Client: I want to learn what makes a binder better against one surface. The target is a 6-bladed beta-propeller from Bacteroides, perhaps just one domain of it, and the binder is a 90-residue minibinder. Which part of the target does it cover, and how?
Target: MNSPSLWKSKDAIRVKQAFNDTIYTISEQGLTPYLVFELGEWHWNEQQQLDVEGCDKKIAIDYILENAEYIYFHFHTSLYLEESQSYCGFYHKEKKTVVCQKGDSLFDKMNNQHIQIRGVTSDGHFFALLQPDELSDDNQRRMGVEEEGNPIMVMLY
Starting binder: GDVIIDAFLFEEDGKLRFRVKAVKADGEEELTEEEKEIVEEIEERLEEILEEAGNDIEEFIHRAVALKKEYPDYIINIIIKDNGVIIIII

Predicted structure:
């Protein structure tokens, strides 16, 4: 989590530095602020990293994925402490709304399935990778999936 | 309840094909006659999409996704099994 993140979204190149709550767009003119995580008191100052207890009640953003409509984010609170907790969610760019939930996985109510977002394709589709046994017994049977089979790619269109 | 439609996409004799399975989301009930008619309608429209897309799998997927929006009470999943890889499009 202490390394910078660099990614491409359509025609834009984005960067987020560790301990910097701003996503920037890179262009020939330099860095332009794109989106700011307003963390307030939960902002984890780089100086506080020198002490493990410095992460107490602070947010560490683990990774960010982007397509045309959404920013997906995954973070921990109190990363190095026993009370550490993961969260994930989406920011809808047009509506400017945030959905955030506790845990590493989203719940797909329609297929009654937990899905952990792992990446985004070049065409802008978020995806999860599941082991067969991560599908419910009903979903394995319905979809014809062998429990000892290869990993499954779930794509969100 | 919601109806789940799984469209299994595969290749036969160099051409894209699919087959459909439809079940109730809770799994205990049979489809009603109205639900069966709508499933048949969705299958027919998917067949038209496939015919127009030919062997272009991406074109088929994009048009099938657009079709899902016309049937909000029906869950349409596209399932592809290729060389031991399973891809589920939701």
């Amino acid at each position: 989590m202490n390394s910078p993140s660099l990614w491409k979204s359509k025609d834009a190149i984005r960067v987020k530095q560790a301990f910097n709550d701003t996503i920037y767009t890179i262009s020939e003119q330099g860095l332009t602020p794109y989106l700011v995580f307003e963390l307030g008191e939960w902002h984890w100052n780089e100086q506080q990293q020198l002490d493990v207890e410095g992460c107490d009640k602070k947010i560490a953003i683990d990774y960010i994925l982007e397509n045309a409509e959404y920013i997906y984010f995954h973070f921990h609170t109190s990363l190095y402490l026993e009370e550490s907790q993961s969260y994930c969610g989406f920011y809808h760019k047009e509506k400017k709304t945030v959905v955030c939930q506790k845990g590493d996985s989203l719940f797909d109510k329609m297929n009654n399935q937990h899905i952990q977002i792992r990446g985004v394709t070049s065409d802008g589709h978020f995806f999860a990778l599941l082991q067969p046994d991560e599908l419910s017994d009903d979903n394995q049977r319905r979809m014809g999936v062998e429990e000892e089979g290869n990993p499954i790619m779930v794509m969100l269109y | 309840g919601d109806v789940i439609i799984d469209a299994f996409l595969f290749e036969e004799d160099g051409k894209l094909r699919f087959r459909v399975k439809a079940v109730k989301a809770d799994g205990e009930e049979e489809l009603t006659e109205e639900e069966k008619e709508i499933v048949e309608e969705i299958e027919e429209r998917l067949e038209e999409i496939l015919e127009e897309a030919g062997n272009d799998i991406e074109e088929f997927i994009h048009r099938a996704v657009a079709l899902k929006k016309e049937y909000p009470d029906y869950i349409i999943n596209i399932i592809i099994k290729d060389n031991g890889v399973i891809i589920i499009i939701i």

Consultant: It covers a largely greasy patch near the target's C-terminus. Target residues Ile152 to Leu156 form a strand, with Tyr157 just beyond it. Beside them lie Arg142, Met143 and Val145, and the loop residues Met110, Asn111 and Asn150. The binder's last strand runs along the target strand: binder Ile86, Ile88 and Ile90 share backbone hydrogen bonds with target Met153, Met155 and Tyr157, while their side chains press on Val145, Ile152, Val154 and Leu156. Binder helix 2 reaches Tyr157 through Ile61 and Val65. At the other edge, binder Asp6 forms a salt bridge with target Arg142. All of this is computed, not measured: the complexes are predicted, and effects on binding are judged from how good those predicted interfaces look.

Client: Start with Val23Arg, on the binder's second strand. Val23 sits near target Arg142 with little real contact. What does a long, charged side chain do there?

Consultant: Predicted affinity increases, so this mutant becomes the parent. Arg23 reaches a backbone hydrogen-bonding group of target Met110, which valine cannot do, and it also lies along target Arg142. The two arginines carry like charges, an apparent drawback. The likely reason for the gain is that the new hydrogen bond and the added contact outweigh that repulsion. Nearby, binder Phe8 moves from Met143 to Arg142.

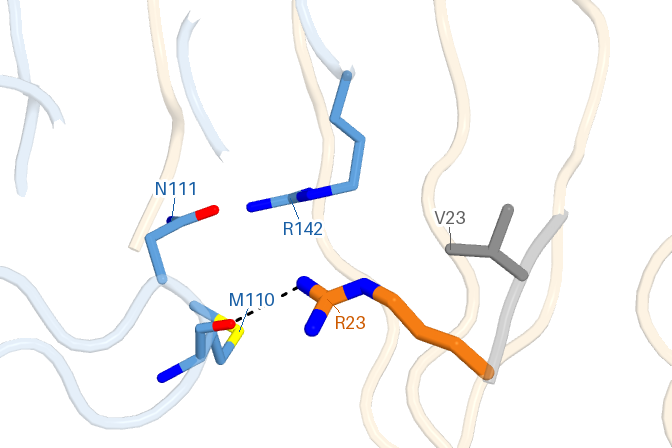
Close-up of Val23Arg, with the old side chain in gray, the new one in orange and target residues Met110, Asn111 and Arg142 in blue. Dashes in these pictures mark polar contacts in a single prediction; the discussion ignores those that don't recur across predictions.

Client: Next, Glu58Gln + His62Trp, both on helix 2. In the parent, Glu58 hydrogen-bonds to target His125 and Tyr157 but sits close to the acidic Asp123. His62 rests on Tyr157. Does removing the charge and adding a large aromatic ring help?

Consultant: No, predicted affinity decreases, and the parent stays. Gln58 no longer sits as a like charge beside Asp123, but it also loses both hydrogen bonds and most of its contact with Tyr157. Trp62 finds no steady partner on the target, and the whole binder shifts in the model. The loss of the helix's hold on Tyr157 probably matters, but the pair cannot tell us which mutation does the harm.

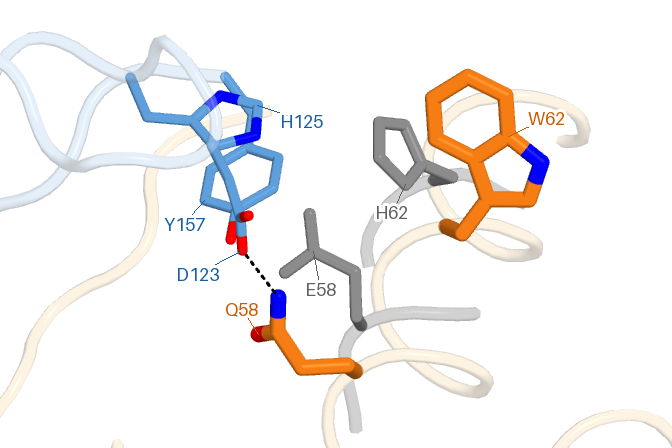
Close-up of Glu58Gln, from the mutant Glu58Gln + His62Trp, with target residues Asp123, His125 and Tyr157.

Client: Now Ile75Pro + Ile86Thr. Ile75 is in a loop and touches target Met110. Ile86, on the last strand, lies against Val145 and Ile152 and pairs with the backbone of Met153.

Consultant: Predicted affinity increases, and both mutations carry forward into the new parent. The contacts don't explain why. Pro75 still touches Met110, and Thr86 keeps its neighbors and its backbone hydrogen bond. Elsewhere, binder Ile79 even loses its contact with Met143. What the model does show is that this edge of the strand accepts the smaller, more polar threonine without giving up a partner. The credit belongs to the pair, since neither mutation is tested alone.

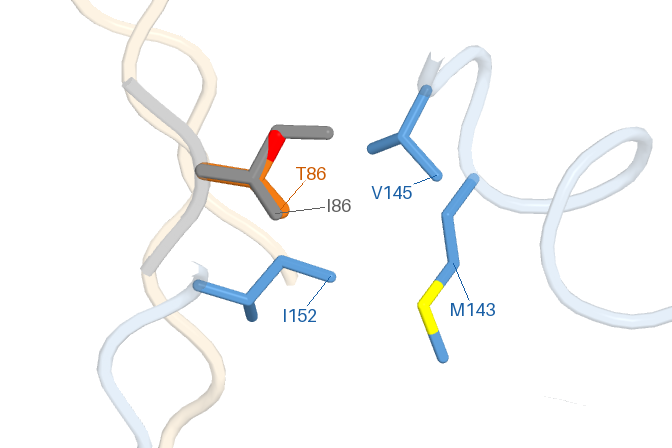
Close-up of Ile86Thr, from the mutant Ile75Pro + Ile86Thr, with target residues Met143, Val145 and Ile152.

Client: Arg23Ile + Ile61Val goes back to a greasy residue at position 23 and trims one on helix 2. Could isoleucine do the job of Arg23 without the like charge near Arg142?

Consultant: Predicted affinity decreases, so the parent keeps Arg23 and Ile61. Ile23 loses the hydrogen bond to Met110's backbone and nearly all contact with Arg142. Val61 still rests on target Tyr157, as isoleucine did. The visible loss is therefore at position 23, and the missing hydrogen bond is a plausible cause, though the two mutations come together and the smaller Val61 may contribute.

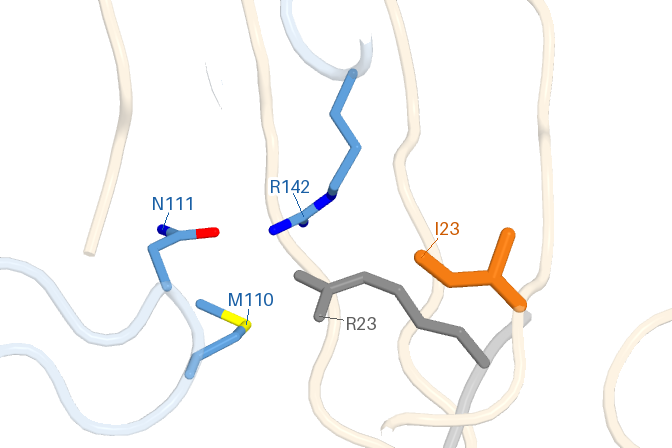
Close-up of Arg23Ile, from the mutant Arg23Ile + Ile61Val, with target residues Met110, Asn111 and Arg142.

Client: What about Ile5Val + Phe18Leu? These sit on the first and second strands, and neither residue has a steady contact with the target.

Consultant: Predicted affinity increases, and the parent now carries Val5 and Leu18. Neither new side chain touches the target, so any benefit must be indirect. The one change at the interface is that binder Ile79 regains its contact with Met143. Perhaps the slimmer side chains let the binder's own strands settle differently, but the contacts cannot confirm that, or separate the two mutations.

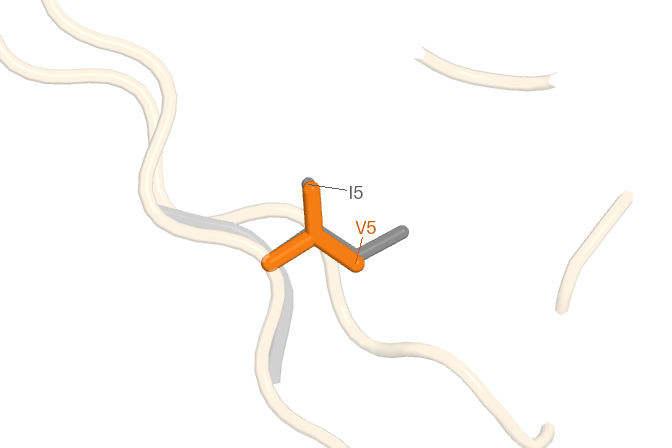
Close-up of Ile5Val, from the mutant Ile5Val + Phe18Leu, with no target residue close enough to be drawn.

Client: Ile90Met, at the very end of the last strand, swaps a branched side chain for a longer, flexible one. Ile90 lies on target Val154 and Leu156.

Consultant: Predicted affinity stays about the same, and the parent keeps Ile90. Met90 holds on to Val154 and Leu156, keeps the backbone hydrogen bonds, and reaches further, to Asp108 and Ile115. Against that, Glu58 loses its hydrogen bond to His125 and Ile79 its contact with Met143. The extra reach may simply be offset by those losses.

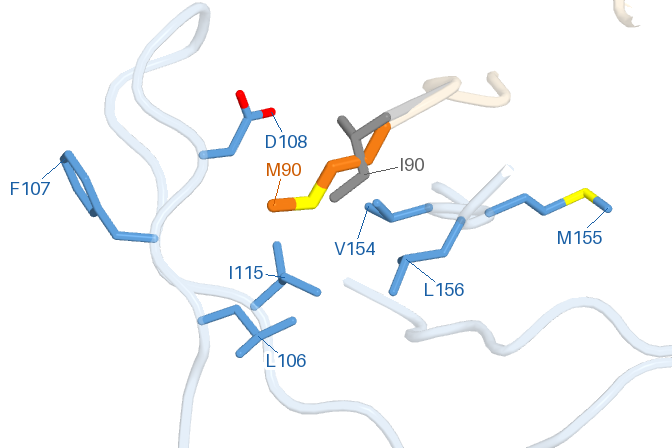
Close-up of Ile90Met, with target residues Asp108, Ile115, Val154 and Leu156 among those drawn.

Client: Val85Leu adds a little bulk where the last strand begins, near target Asn150 and Pro151. Is there a gap to fill?

Consultant: Predicted affinity is essentially unchanged, and the mutation is not kept. Valine only grazes Asn150 and Pro151, and leucine only grazes Pro151. The larger side chain finds no new partner, which probably explains the flat result. Glu58's hydrogen bond to His125 disappears here too, again without a clear penalty.

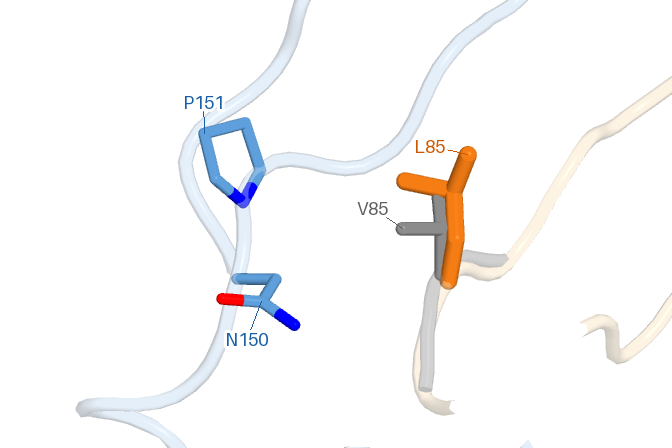
Close-up of Val85Leu, with target residues Asn150 and Pro151.

Client: Thr86Ile + Ile90Ala restores isoleucine at position 86 and cuts position 90 down to a stub. What happens to the strand?

Consultant: Predicted affinity decreases, and the parent keeps Thr86 and Ile90. Ile86 actually gains a contact, touching Met143 as well as Val145 and Ile152. Ala90 keeps its backbone hydrogen bonds to Met155 and Tyr157, but its side chain no longer reaches Val154 or Leu156. Losing that greasy contact is a likely part of the cost, though the return to isoleucine at 86 may share the blame.

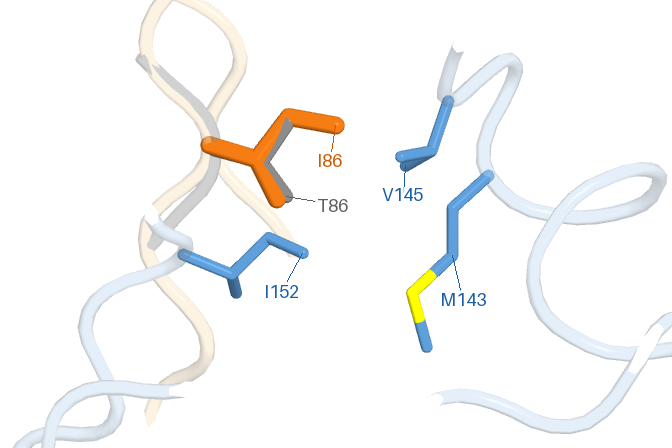
Close-up of Thr86Ile, from the mutant Thr86Ile + Ile90Ala, with target residues Met143, Val145 and Ile152.

Client: Ile79Val is a gentle trim on the third strand, where Ile79 touches target Met143. Does that contact matter?

Consultant: Apparently not much: predicted affinity holds about level, and the parent keeps Ile79. Val79 is shorter and has no steady contact with the target. Met143 still has other binder neighbors, such as Ile88, which may be why the loss is tolerated.

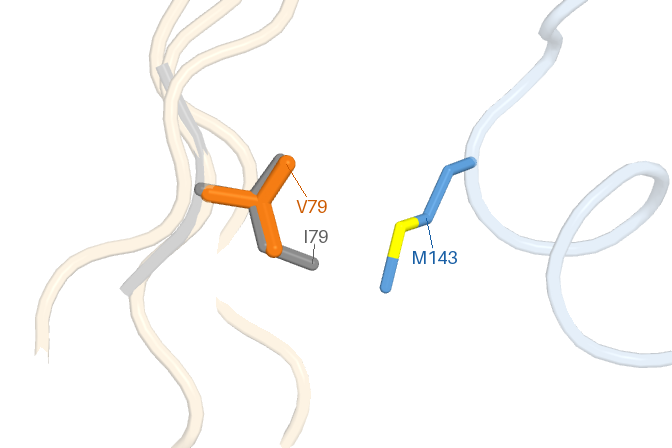
Close-up of Ile79Val, with target residue Met143.

Client: Phe8His + Ile76Arg changes two strands at once. Phe8 lies on target Arg142, and Ile76 just reaches Met110. Can polar side chains take over?

Consultant: Predicted affinity decreases sharply, and neither mutation is kept. The prediction no longer settles on a trustworthy placement for the binder, so there are no new contacts to read. Putting two polar side chains where greasy ones stood may upset the binder's fold or its fit, but the model cannot say which, or which mutation is responsible.

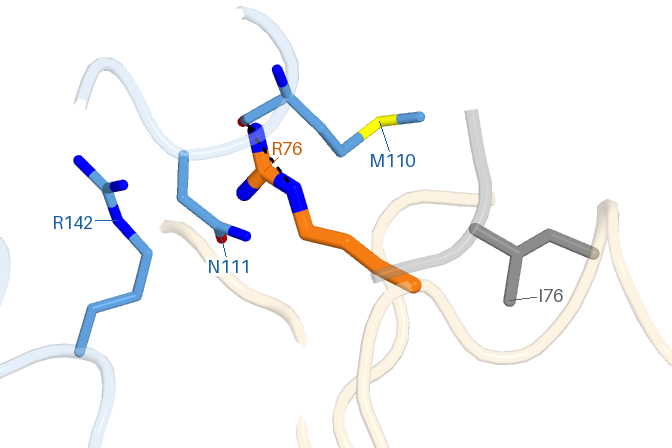
Close-up of Ile76Arg, from the mutant Phe8His + Ile76Arg, with target residues Met110, Asn111 and Arg142.

Client: Lys81Leu + Ile89Leu makes the third strand greasier and reshapes the last one. Lys81 hydrogen-bonds to the backbone of target Met143 and Gly144, and Ile89 rests on Tyr157.

Consultant: This mutant also sees a large decrease in predicted affinity, and the parent stands. Leu81 cannot make a side-chain hydrogen bond, so both links to the target's backbone vanish, leaving only a light touch on Met143. Leu89 still meets Tyr157. Meanwhile Glu58, over on helix 2, loses its contacts with His125 and Tyr157. The lost lysine bonds are the clearest local damage, but the pair leaves the share of each mutation open.

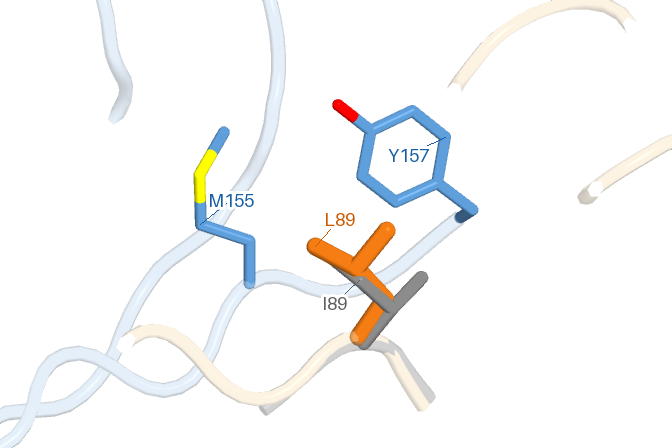
Close-up of Ile89Leu, from the mutant Lys81Leu + Ile89Leu, with target residues Met155 and Tyr157.

Client: Lys36Glu + Leu50Val lies on helix 1, away from the target. Does a charge reversal there reach the interface?

Consultant: Hardly: predicted affinity is much the same, and the parent is unchanged. Neither position touches the target before or after. Glu58 loses its hydrogen bond to His125 and Ile87 its contact with Met153, but these small shifts bring no clear change. Distance from the target is the simplest explanation.

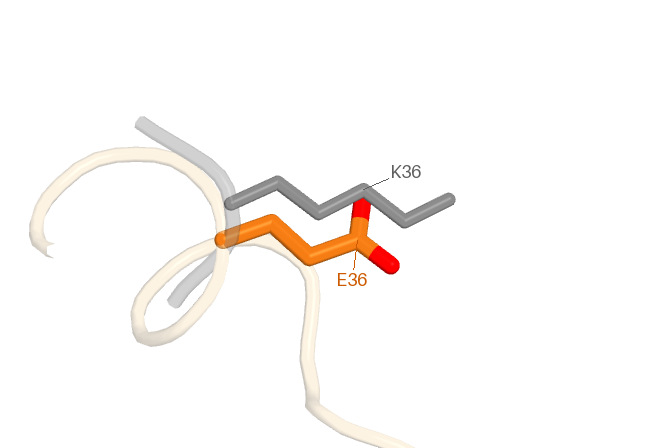
Close-up of Lys36Glu, from the mutant Lys36Glu + Leu50Val, with no target residue close enough to be drawn.

Client: Ile88Glu places a negative charge in the middle of the last strand, where Ile88 sits among target Met143, Ile152 and Val154.

Consultant: Predicted affinity decreases, and Ile88 stays. Glu88 keeps those three neighbors and its backbone hydrogen bonds, and even gains a hydrogen bond to Gln113. Yet it also brings its charge close to target Asp108, which is negative too. A charge set among greasy side chains and near a like charge is probably a poor trade, even with the extra bond.

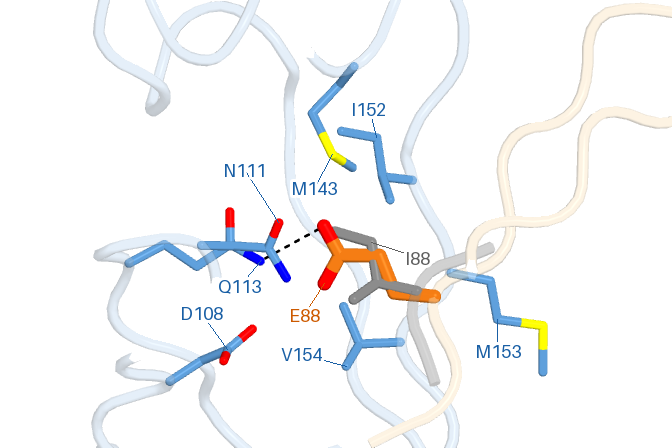
Close-up of Ile88Glu, with target residues Asp108, Gln113, Met143, Ile152 and Val154 among those drawn.

Client: Arg23Val returns position 23 to its original residue, this time with nothing else changed. What does that isolate?

Consultant: The value of the arginine: predicted affinity decreases without it, so the parent keeps Arg23. Val23 has no steady contact with the target, and the hydrogen bond to Met110's backbone is gone. Phe8 swings from Arg142 back to Met143, which doesn't make up the difference. This supports the inference that the arginine's hydrogen bond and reach are worth more than its like charge costs.

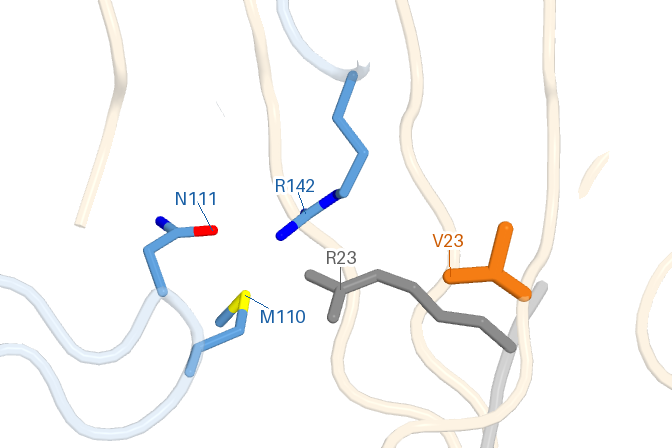
Close-up of Arg23Val, with target residues Met110, Asn111 and Arg142.

Client: Ile89Lys offers a positive charge near the end of the last strand, with the acidic Asp108 on the target. Does a new salt bridge pay?

Consultant: Not here. Predicted affinity decreases, and Ile89 remains in the parent. Lys89 does form the salt bridge with Asp108 and touches Met110, Val154 and Leu156. But the whole binder shifts, Ile89's contact with Tyr157 is lost, and Glu58 loses its contacts with Tyr157 and His125. The new attraction probably comes at the expense of the original fit.

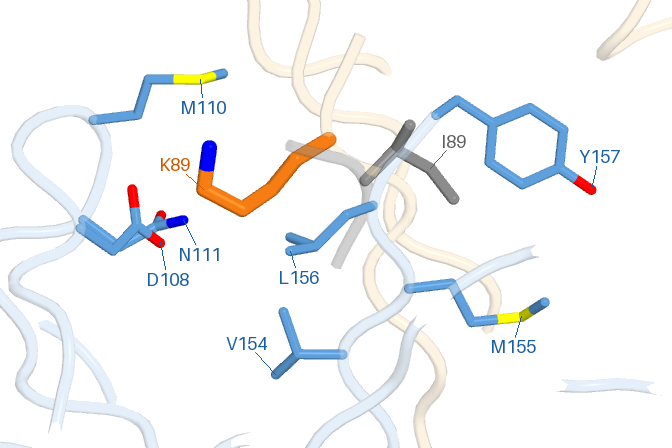
Close-up of Ile89Lys, with target residues Asp108, Met110, Val154, Leu156 and Tyr157 among those drawn.

Client: His62Tyr, on helix 2, keeps an aromatic ring beside target Tyr157 and adds a hydroxyl group. Is it an improvement?

Consultant: Predicted affinity barely moves, and the parent keeps His62. Tyr62 stays against Tyr157 and adds both contact and a hydrogen bond with His125. On paper that is a richer set of contacts, and they don't explain why it brings no gain.

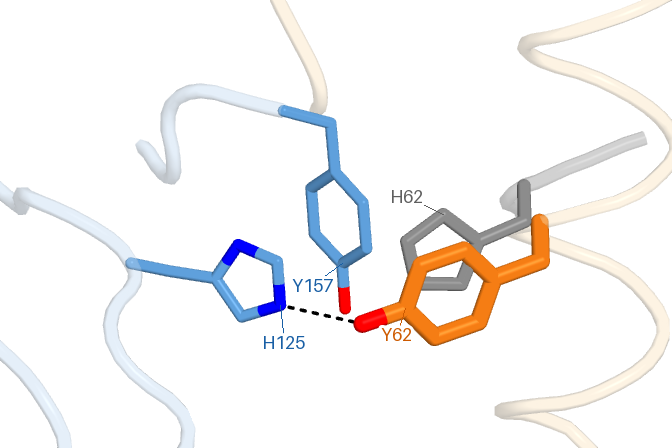
Close-up of His62Tyr, with target residues His125 and Tyr157.

Client: So where does the parent end up?

Consultant: The best design is the parent carrying Val23Arg, Ile75Pro, Ile86Thr, Ile5Val and Phe18Leu. Its predicted affinity is far higher than the starting binder's, though whether it binds in reality is unknown.
Final binder: GDVIVDAFLFEEDGKLRLRVKARKADGEEELTEEEKEIVEEIEERLEEILEEAGNDIEEFIHRAVALKKEYPDYPINIIIKDNGVTIIII

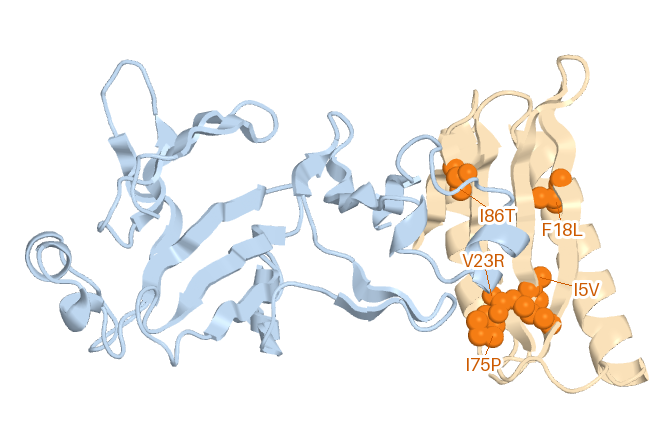
The whole final complex, with the target in pale blue, the binder in pale orange and the side chains that differ from the start as orange spheres.

Client: What, then, does this target want from a binder?

Consultant: The predictions favor a greasy last strand laid along target residues 152 to 157. Position 88 wants a greasy side chain, not a glutamate. Position 90 takes isoleucine or methionine equally well, while alanine appears too small, though it was tried only alongside Thr86Ile. Position 89 favors isoleucine over lysine, even with a salt bridge on offer. At the strand's edge, position 86 accepts threonine.

Polar side chains pay where they reach the target's backbone. Position 23 wants arginine, since both valine and isoleucine do worse, the latter in a pair. Lys81 looks worth keeping for the same reason, though its only test came with Ile89Leu. On helix 2, Glu58 and His62 are best not replaced together by glutamine and tryptophan, while tyrosine at 62 is tolerated.

Avoid putting charge into the greasy center, and avoid swapping Phe8 and Ile76 together for polar residues. And don't simply count contacts: some mutants gain them and do no better, while Ile5Val + Phe18Leu helps without touching the target at all.